# Mutating a minibinder against an OmpA-like domain

The target was an OmpA-like domain-containing protein from Cytophagales.

Target sequence: MPGTRVVLQDAGGKQLDVSISDADGKVSFNLDTASTYSVLAERSGYFAARTSVVTKGKTPPQASLTRPMTDINLSATLTLSRIVKDRAIVVENIFYDLDKADIRPDAAQELDKLVQTLNDNPKITIELSSHTDVRGKDAYNLDLSQRRAQSAVDYIISKGIAPGRITAKGYGETRLVVKDAKTEEEHQRNRRTEFKVTRIAE

Starting binder: DPDRIPVKVIETFRLMLKDGKVYRQDPNTGEFTEIELESLDPVSEDLAEEIMAVLQENYENAEPGDIVTKDFELPVDQ

The predicted pose of the binder on its target:
């Protein structure tokens, strides 16, 4: 697909180069050795896609070298997913201790990815939601899930996301993925964190 | 698929093997810098070995002035 904007950035987020994908959906960059880069693909109506590239090497005094030479083309395919308003997307690997809403260090690492998504897509506003399995009292599960969603939202806001761009919602067990869960694995599928885009600015 | 749009991002390294060491030519200056293939992320050790084998084959078989091209597709995460 032509017309996708691809931005090359340094480790600090500084734009180094910009290119538009060609008719074959390809973009090429020449990278310096011993550097870390980010590549960000952008297209209106799609979530931006990001990957990192690290090059490392030694910087010796220049040597006189002779041919032959080899061109190595390393390619990576980024896939941009369409933004669908109000479609829930699972945030993987967000785990809480039993009956707690505190953000664990491992969950914080996963929430940092969502922070990057919000930074890469400055026009979106999301609802972050938390869900329980069916076990326990409905009112307790609703309250626990609300506290968990709020803790995650508070963490994301602490990372620089404007408070108006994210809301918290606990659903308790009212939105089960597996309605008749019997195994712990099935219950785990119901215990999840999701986000959905609620607004896309012009 | 309109819900998922692929973009292929290509990085090109012009490399030369000399005395068992790998050098990359800077495309703007023409200067060579020694690099280590296994330090390229996300290049696996297996991919680095494949690249080295290509460099060794070209060192042994290509003519002066030849530039031989080899393409590798990397796995992608989002």
């Amino acid at each position: 697909m032509p017309g996708t904007r691809v931005v090359l950035q340094d480790a600090g987020g500084k734009q180094l180069d910009v290119s538009i994908s060609d008719a074959d959906g390809k973009v090429s960059f020449n990278l310096d050795t011993a550097s870390t880069y980010s590549v960000l693909a952008e297209r209106s109506g799609y979530f931006a896609a990001r990957t990192s590239v690290v090059t490392k090497g030694k910087t010796p005094p220049q040597a006189s070298l002779t041919r032959p030479m080899t061109d190595i083309n390393l390619s990576a395919t980024l896939t941009l997913s369409r933004i669908v308003k109000d479609r829930a997307i699972v945030v993987e690997n967000i785990f809480y201790d039993l009956d707690k809403a505190d953000i664990r260090p491992d969950a914080a690492q996963e929430l940092d990815k969502l922070v990057q998504t919000l930074n890469d897509n400055p026009k979106i506003t999301i609802e972050l939601s938390s869900h329980t399995d069916v076990r326990g009292k409905d009112a307790y599960n609703l309250d626990l899930s609300q506290r968990r969603a709020q803790s995650a939202v508070d963490y994301i806001i602490s990372k620089g996301i404007a408070p108006g761009r994210i809301t918290a919602k606990g659903y308790g067990e009212t939105r089960l993925v597996v309605k008749d869960a019997k195994t712990e694995e099935e219950h785990q599928r119901n215990r999840r964190t999701e986000f959905k885009v609620t607004r896309i600015a012009e | 698929d309109p819900d998922r749009i692929p973009v292929k991002v290509i990085e090109t390294f012009r490399l030369m093997l000399k005395d068992g060491k790998v050098y990359r030519q800077d495309p703007n200056t023409g200067e060579f810098t020694e690099i280590e293939l296994e330090s390229l992320d996300p290049v696996s050790e297996d991919l680095a070995e494949e690249i080295m084998a290509v460099l060794q084959e070209n060192y042994e078989n290509a003519e002066p002035g030849d530039i031989v091209t080899k393409d590798f597709e990397l796995p992608v995460d989002q």

All structures and binding changes described here were computed predictions, not laboratory measurements.

## P2R + E11D + E34M

The first candidate, P2R + E11D + E34M, came out level with the starting design in the prediction. Arg2 kept proline's backbone hydrogen bond to target Tyr46. On the binder's first strand, Asp11 lay against target Leu31 as glutamate had, leaving an acid beside a hydrocarbon. Met34, on the third strand, traded a backbone bond with target Lys58 for contact with Pro60. The starting design remained the incumbent.

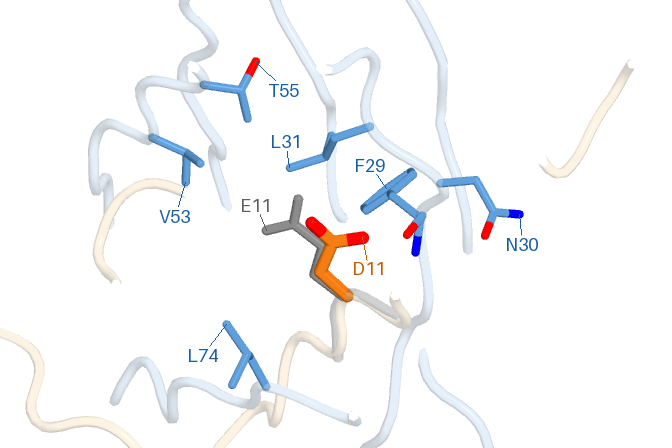
E11D near target Phe29, Leu31 and Val53, with the old side chain gray, the new one orange and target residues blue. Throughout, dashed lines are the polar contacts of just the one model drawn; the text goes by what most predictions agree on, which may be fewer bonds.

## D66K + V76M

Predicted binding was essentially unchanged by D66K + V76M, and neither loop mutation was kept. Asp66 had made a backbone hydrogen bond with target Met69, which Lys66 only grazed. Val76 had touched target Ala76, Thr77 and Leu78, whereas methionine retained only Thr77. These loop contacts appeared to be dispensable.

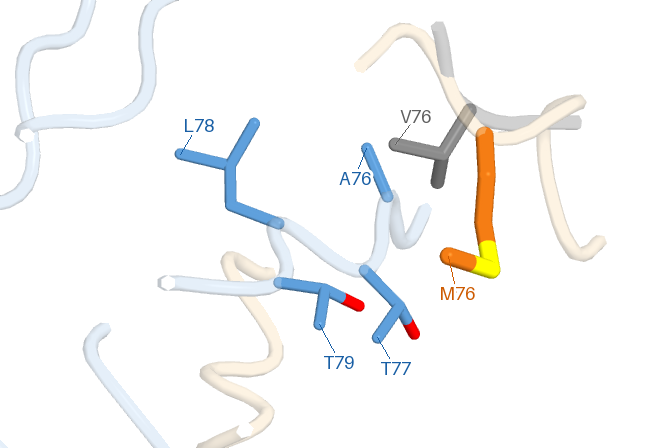
V76M beside target Ala76, Thr77 and Leu78.

## V7L + R24H + E73L

V7L + R24H + E73L tied with the incumbent in the prediction and was set aside. The longer Leu7 gave up target Leu80 but reached Val6, Val27 and Leu78, plausibly an even exchange of hydrophobic partners. His24, on the second strand, lost arginine's hydrogen bond to the backbone of target Leu31. Leu73, on the fourth, could not reproduce glutamate's bond to target Thr77.

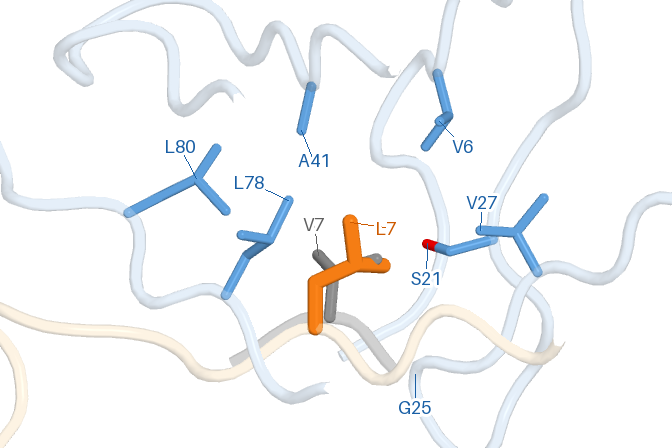
V7L among target Val6, Val27, Leu78 and Leu80.

## D71S + V76F

With D71S + V76F, predicted binding again held steady, and the incumbent stayed. On the fourth strand, Ser71 preserved aspartate's hydrogen bond to target Asn73, suggesting that no charge was needed there. Phe76, like methionine before it, touched only target Thr77, so its extra bulk found no new partner.

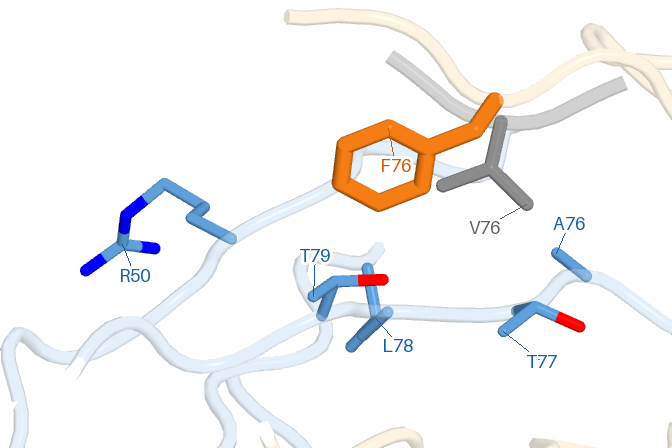
V76F near target Ala76, Thr77 and Leu78.

## P6A + D71V + F72Y

P6A + D71V + F72Y came out behind in the prediction and was dropped. Ala6 formed a backbone hydrogen bond with target Met1, which proline had merely brushed. Val71 still touched target Asn73 but lost the hydrogen bond, while Tyr72 kept phenylalanine's packing against target Ile72 and Leu74. Binder Val7 and Val9 also lost hydrophobic contacts. No single mutation could be assigned the blame.

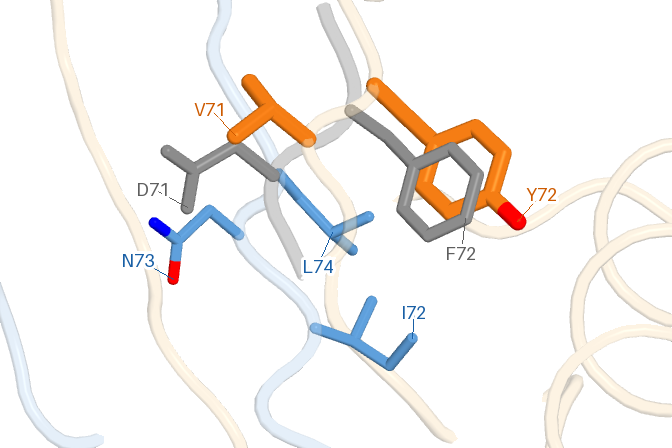
F72Y and D71V alongside target Ile72, Asn73 and Leu74.

## E11L + V68Q

Predicted binding was stronger with E11L + V68Q, which became the incumbent. Glu11 had rested against target Leu31 alone; Leu11 also reached Phe29, Val39 and Val53 while keeping the backbone pairing with target Leu74. On the fourth strand, Gln68 retained valine's backbone bonds to target Met69 and Asp71.

Burying a carboxylate among nonpolar groups strips it of water without supplying new partners, a cost that leucine avoids. This made E11L the likelier source of the gain, although the two mutations were not separated.

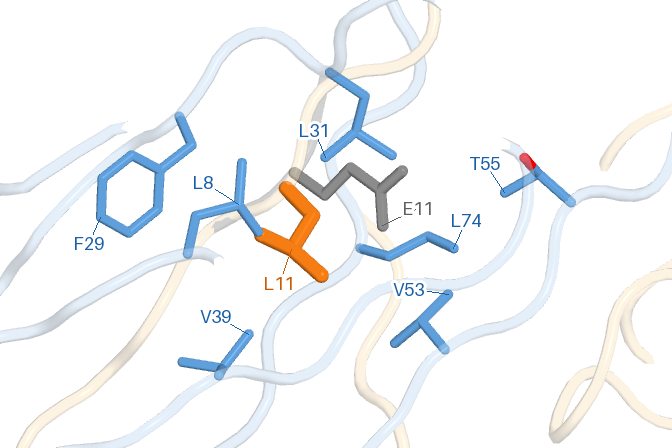
E11L among target Phe29, Leu31, Val39 and Val53.

## K8P + M16F + R24A

The prediction for K8P + M16F + R24A matched that for the new incumbent, which was retained. Pro8, having no amide hydrogen, lost lysine's backbone bond to target Gly25 but kept the one to Val27. Farther along the first strand, Phe16 exchanged target Leu65 for Ser64. Ala24 touched target Thr33 instead of bonding to the Asp32 backbone. The strand pairing apparently tolerated a local gap.

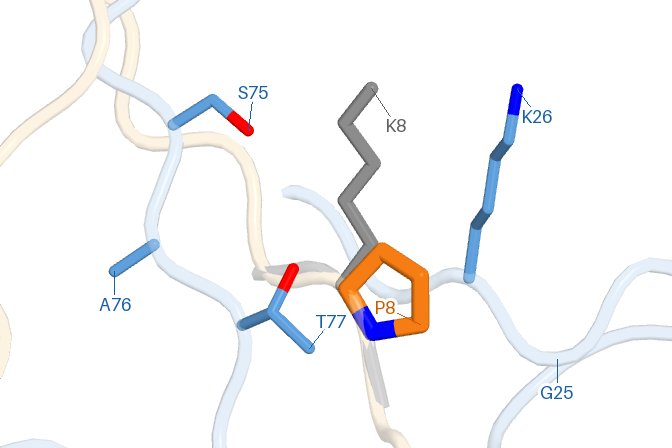
K8P beside target Gly25, Lys26 and Ser75.

## L11F + R14Q

L11F + R14Q gave weaker predicted binding and was discarded. Phe11 kept all of leucine's partners and added packing against target Leu74. On the same strand, Gln14 reduced arginine's salt bridge with target Asp71 to a hydrogen bond. The lost charge pairing may have been responsible, or the rigid ring may have crowded the pocket.

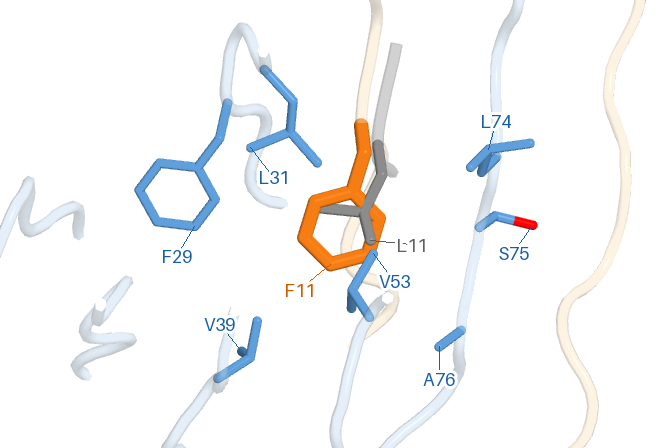
L11F among target Phe29, Leu31, Val39, Val53 and Leu74.

## I5T + P27L

I5T + P27L made no appreciable difference to predicted binding and was not adopted. Near the start of the first strand, Ile5 had lain against target Met1, Arg43 and Tyr46. Threonine, smaller but likewise β-branched, let go of only Arg43. In a binder loop, Leu27 touched target Asn30 where proline had met Leu31 and Asp32.

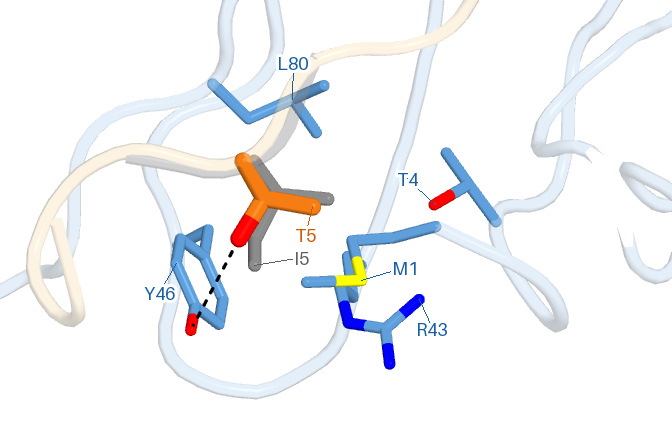
I5T near target Met1, Arg43 and Tyr46.

## K70Y + F72Y

The candidate K70Y + F72Y came out ahead in the prediction, and both fourth-strand mutations were carried forward. Tyr70 made the same backbone bonds to target Asp71 and Asn73 as lysine. Tyr72 preserved the ring's packing on target Ile72 and Leu74, and now also lay against target Lys58 and hydrogen-bonded to its backbone. Binder Phe13 gained contacts with target Thr33 and Lys58.

The added hydroxyl plausibly tethered the target's loop. Yet F72Y had also appeared in a losing candidate, so any benefit could be outweighed, and Tyr70 may have contributed.

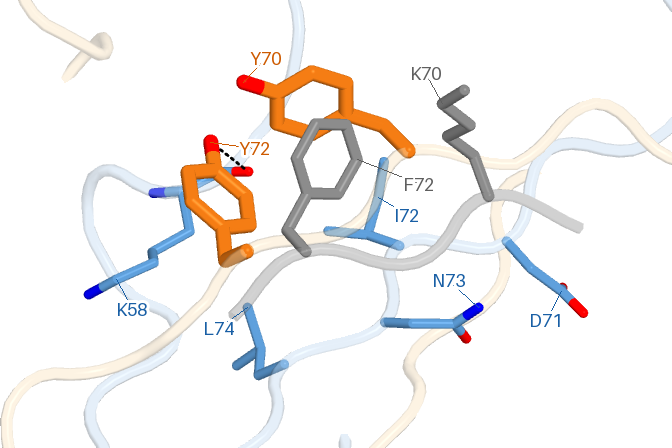
F72Y and K70Y with target Lys58, Asp71, Ile72, Asn73 and Leu74.

## Q25R + D71T

Q25R + D71T drew level in the prediction, leaving the incumbent in place. Gln25, on the second strand, had scarcely reached the target, whereas arginine hydrogen-bonded to target Asn30. Thr71 touched target Asn73 without aspartate's hydrogen bond. The polar gain and loss may have canceled, or both may have mattered little.

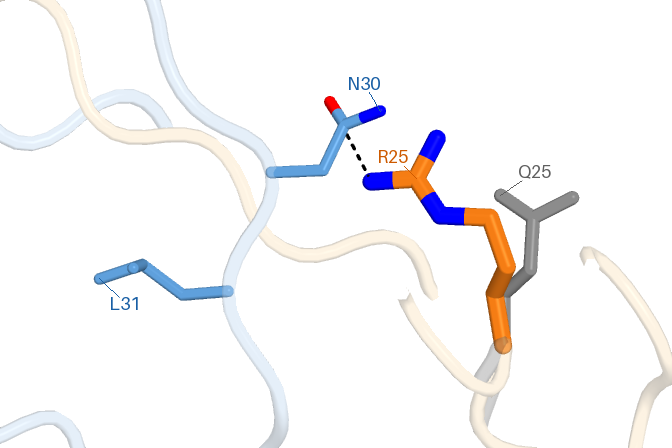
Q25R beside target Asn30 and Leu31.

## I5A + K8G + E57R

Predicted binding weakened with I5A + K8G + E57R, and the candidate was rejected. Ala5 lost contact with target Arg43, and Gly8 with target Lys26, though both kept their backbone bonds. Position 57, in the binder's helix, had no lasting contact before or after. The binder shifted on the target, and its Phe13 parted from target Thr33, Lys58 and Ile72. Trimming the first strand's side chains may have loosened its seating.

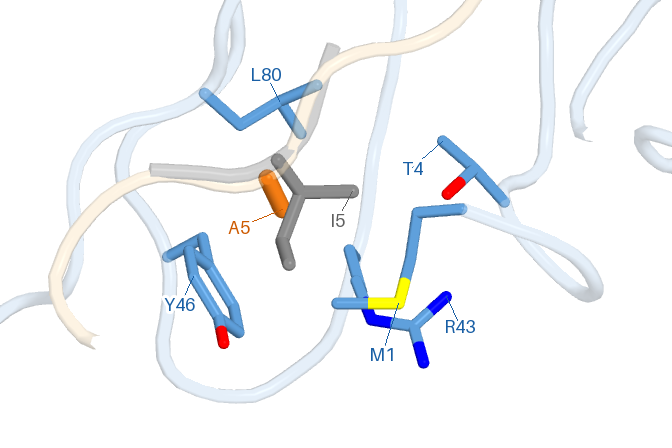
I5A near target Met1, Arg43 and Tyr46.

## I5A + S39T

I5A + S39T also fell behind the incumbent in the prediction. In a binder loop, Thr39 touched target Lys56 where serine had lacked a stable partner. Ala5 again lost target Arg43, and binder Phe13 again lost target Thr33 and Lys58. Because Thr5 had given up Arg43 without evident cost, alanine's lack of bulk or branching seemed a better explanation than that contact alone.

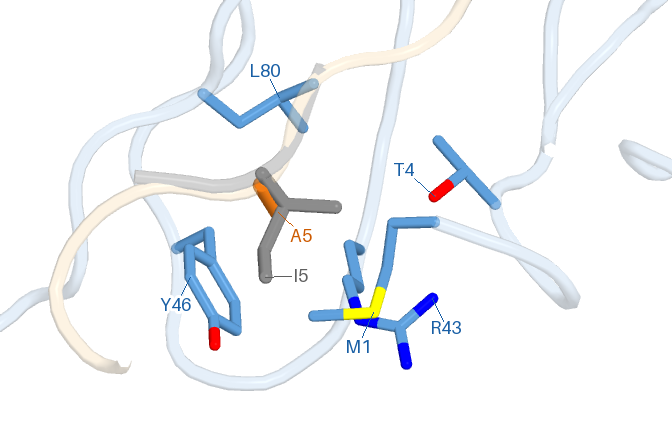
I5A with target Met1, Thr4, Arg43, Tyr46 and Leu80.

## T12F + M52R

T12F + M52R was predicted to bind more weakly and went no further. On the first strand, Phe12 spread over target Ser28, Phe29 and Asn30 but forfeited threonine's hydrogen bond to target Asn73. In the helix, Met52 had nestled against target Pro61, Ala63 and Ser64, whereas arginine found no steady hold on this uncharged patch. Either loss could have outweighed the new aromatic contacts.

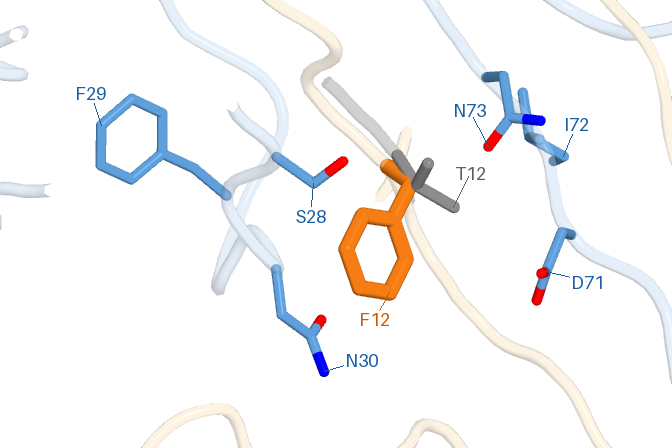
T12F near target Ser28, Phe29, Asn30 and Asn73.

## K8G + Q25Y + Y59N

K8G + Q25Y + Y59N strengthened predicted binding and became the incumbent. Gly8 shed lysine's contact with target Lys26 while keeping backbone bonds to Gly25 and Val27, perhaps relieving repulsion between positive charges. Tyr25 reached target Asn30, which glutamine had not. In the helix, Asn59 added a hydrogen bond to target Arg67, against which tyrosine had only rested, and binder Asp66 gained a backbone bond to the same arginine.

Credit remained shared, especially since removing Lys8 had earlier accompanied both a tie and a loss.

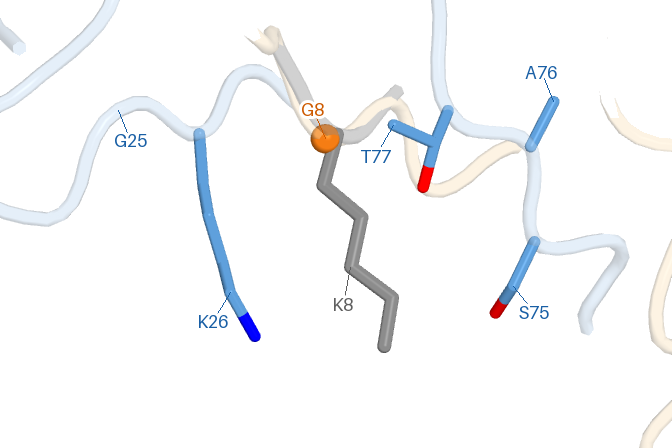
K8G beside target Gly25, Lys26 and Ser75.

## S39T + N58M

S39T + N58M came out far behind in the prediction and was abandoned. Neither the binder's loop position 39 nor its helix position 58 held a steady target contact, before or after. Elsewhere, binder Leu15, Leu37 and Leu40 lost target Pro60, Thr59 and Thr33, respectively. An indirect disturbance was possible, but the contacts did not explain so large a drop.

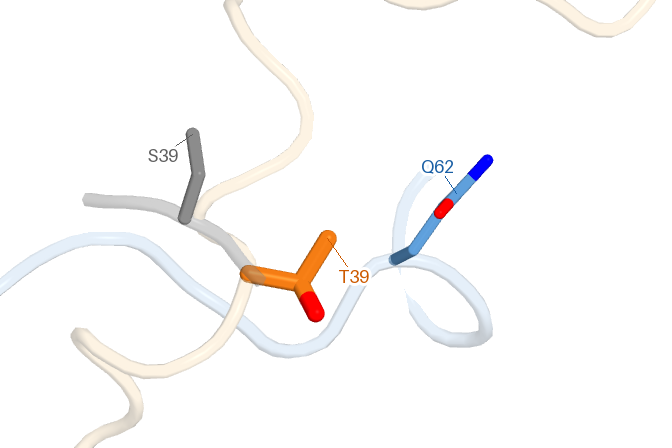
S39T with target Gln62.

## I5A + R24L

For I5A + R24L, predicted binding was weaker, and the incumbent stood. Leu24 touched target Asp32 and Thr33 but could not maintain arginine's salt bridge to Asp32. Ala5 once more lost target Arg43, the binder shifted, and its Phe13 and Leu15 lost contacts with target loops. Earlier replacements of Arg24 had been tolerated, whereas every candidate with Ala5 had lost, which pointed to I5A without isolating it.

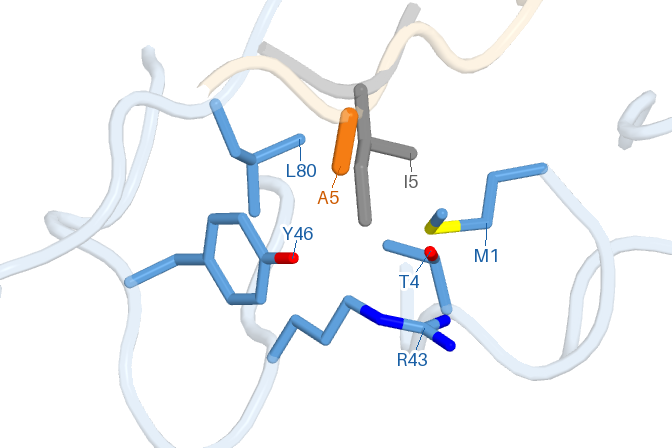
I5A beside target Met1, Arg43, Tyr46 and Leu80.

## The design carrying K8G + E11L + Q25Y + Y59N + V68Q + K70Y + F72Y

This last incumbent was the best design overall. Its predicted binding was far stronger than the starting design's, and its interface was modeled with confidence.

Final binder: DPDRIPVGVILTFRLMLKDGKVYRYDPNTGEFTEIELESLDPVSEDLAEEIMAVLQENNENAEPGDIQTYDYELPVDQ

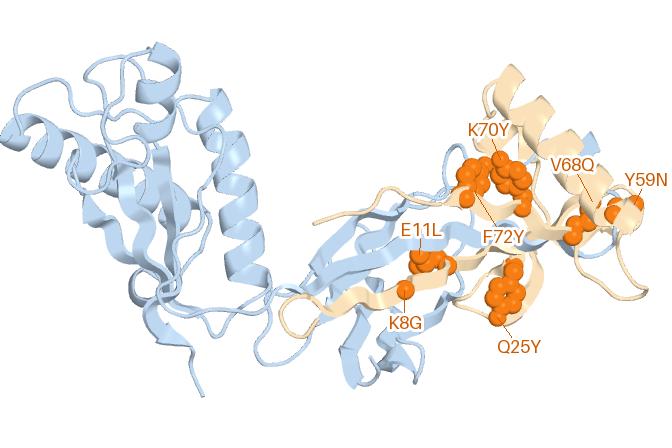
The final complex, with the target pale blue, the binder pale orange and side chains that differ from the start as orange spheres.

## What the predictions favored

The predictions favored a binder whose first and fourth strands paired with the target's strands through backbone hydrogen bonds, backed by hydrophobic side chains. Binder Val9, Leu11 and Phe13 covered the nonpolar surface around target Phe29 and Leu31. Leucine was the preferred residue at binder position 11, where designs with an acid or phenylalanine fared less well. Position 5 appeared to need some bulk, with isoleucine or threonine serving.

Polar groups were favored where they had defined partners: binder Thr12 with target Asn73, binder Arg14 with target Asp71, and binder Asn59 with target Arg67. Binder Tyr72 combined aromatic packing with a bond to the backbone of target Lys58. In the final model, binder Gln68 also hydrogen-bonded to target Ser64, Thr66, Arg67 and Thr70. Binder positions 8 and 76 accepted varied side chains.

The changes to avoid, judging by the predictions, were alanine at binder position 5, loss of the polar partnerships at 12 and 14, arginine in place of Met52, and especially S39T + N58M. Because every candidate combined mutations, each single-residue preference remained an inference.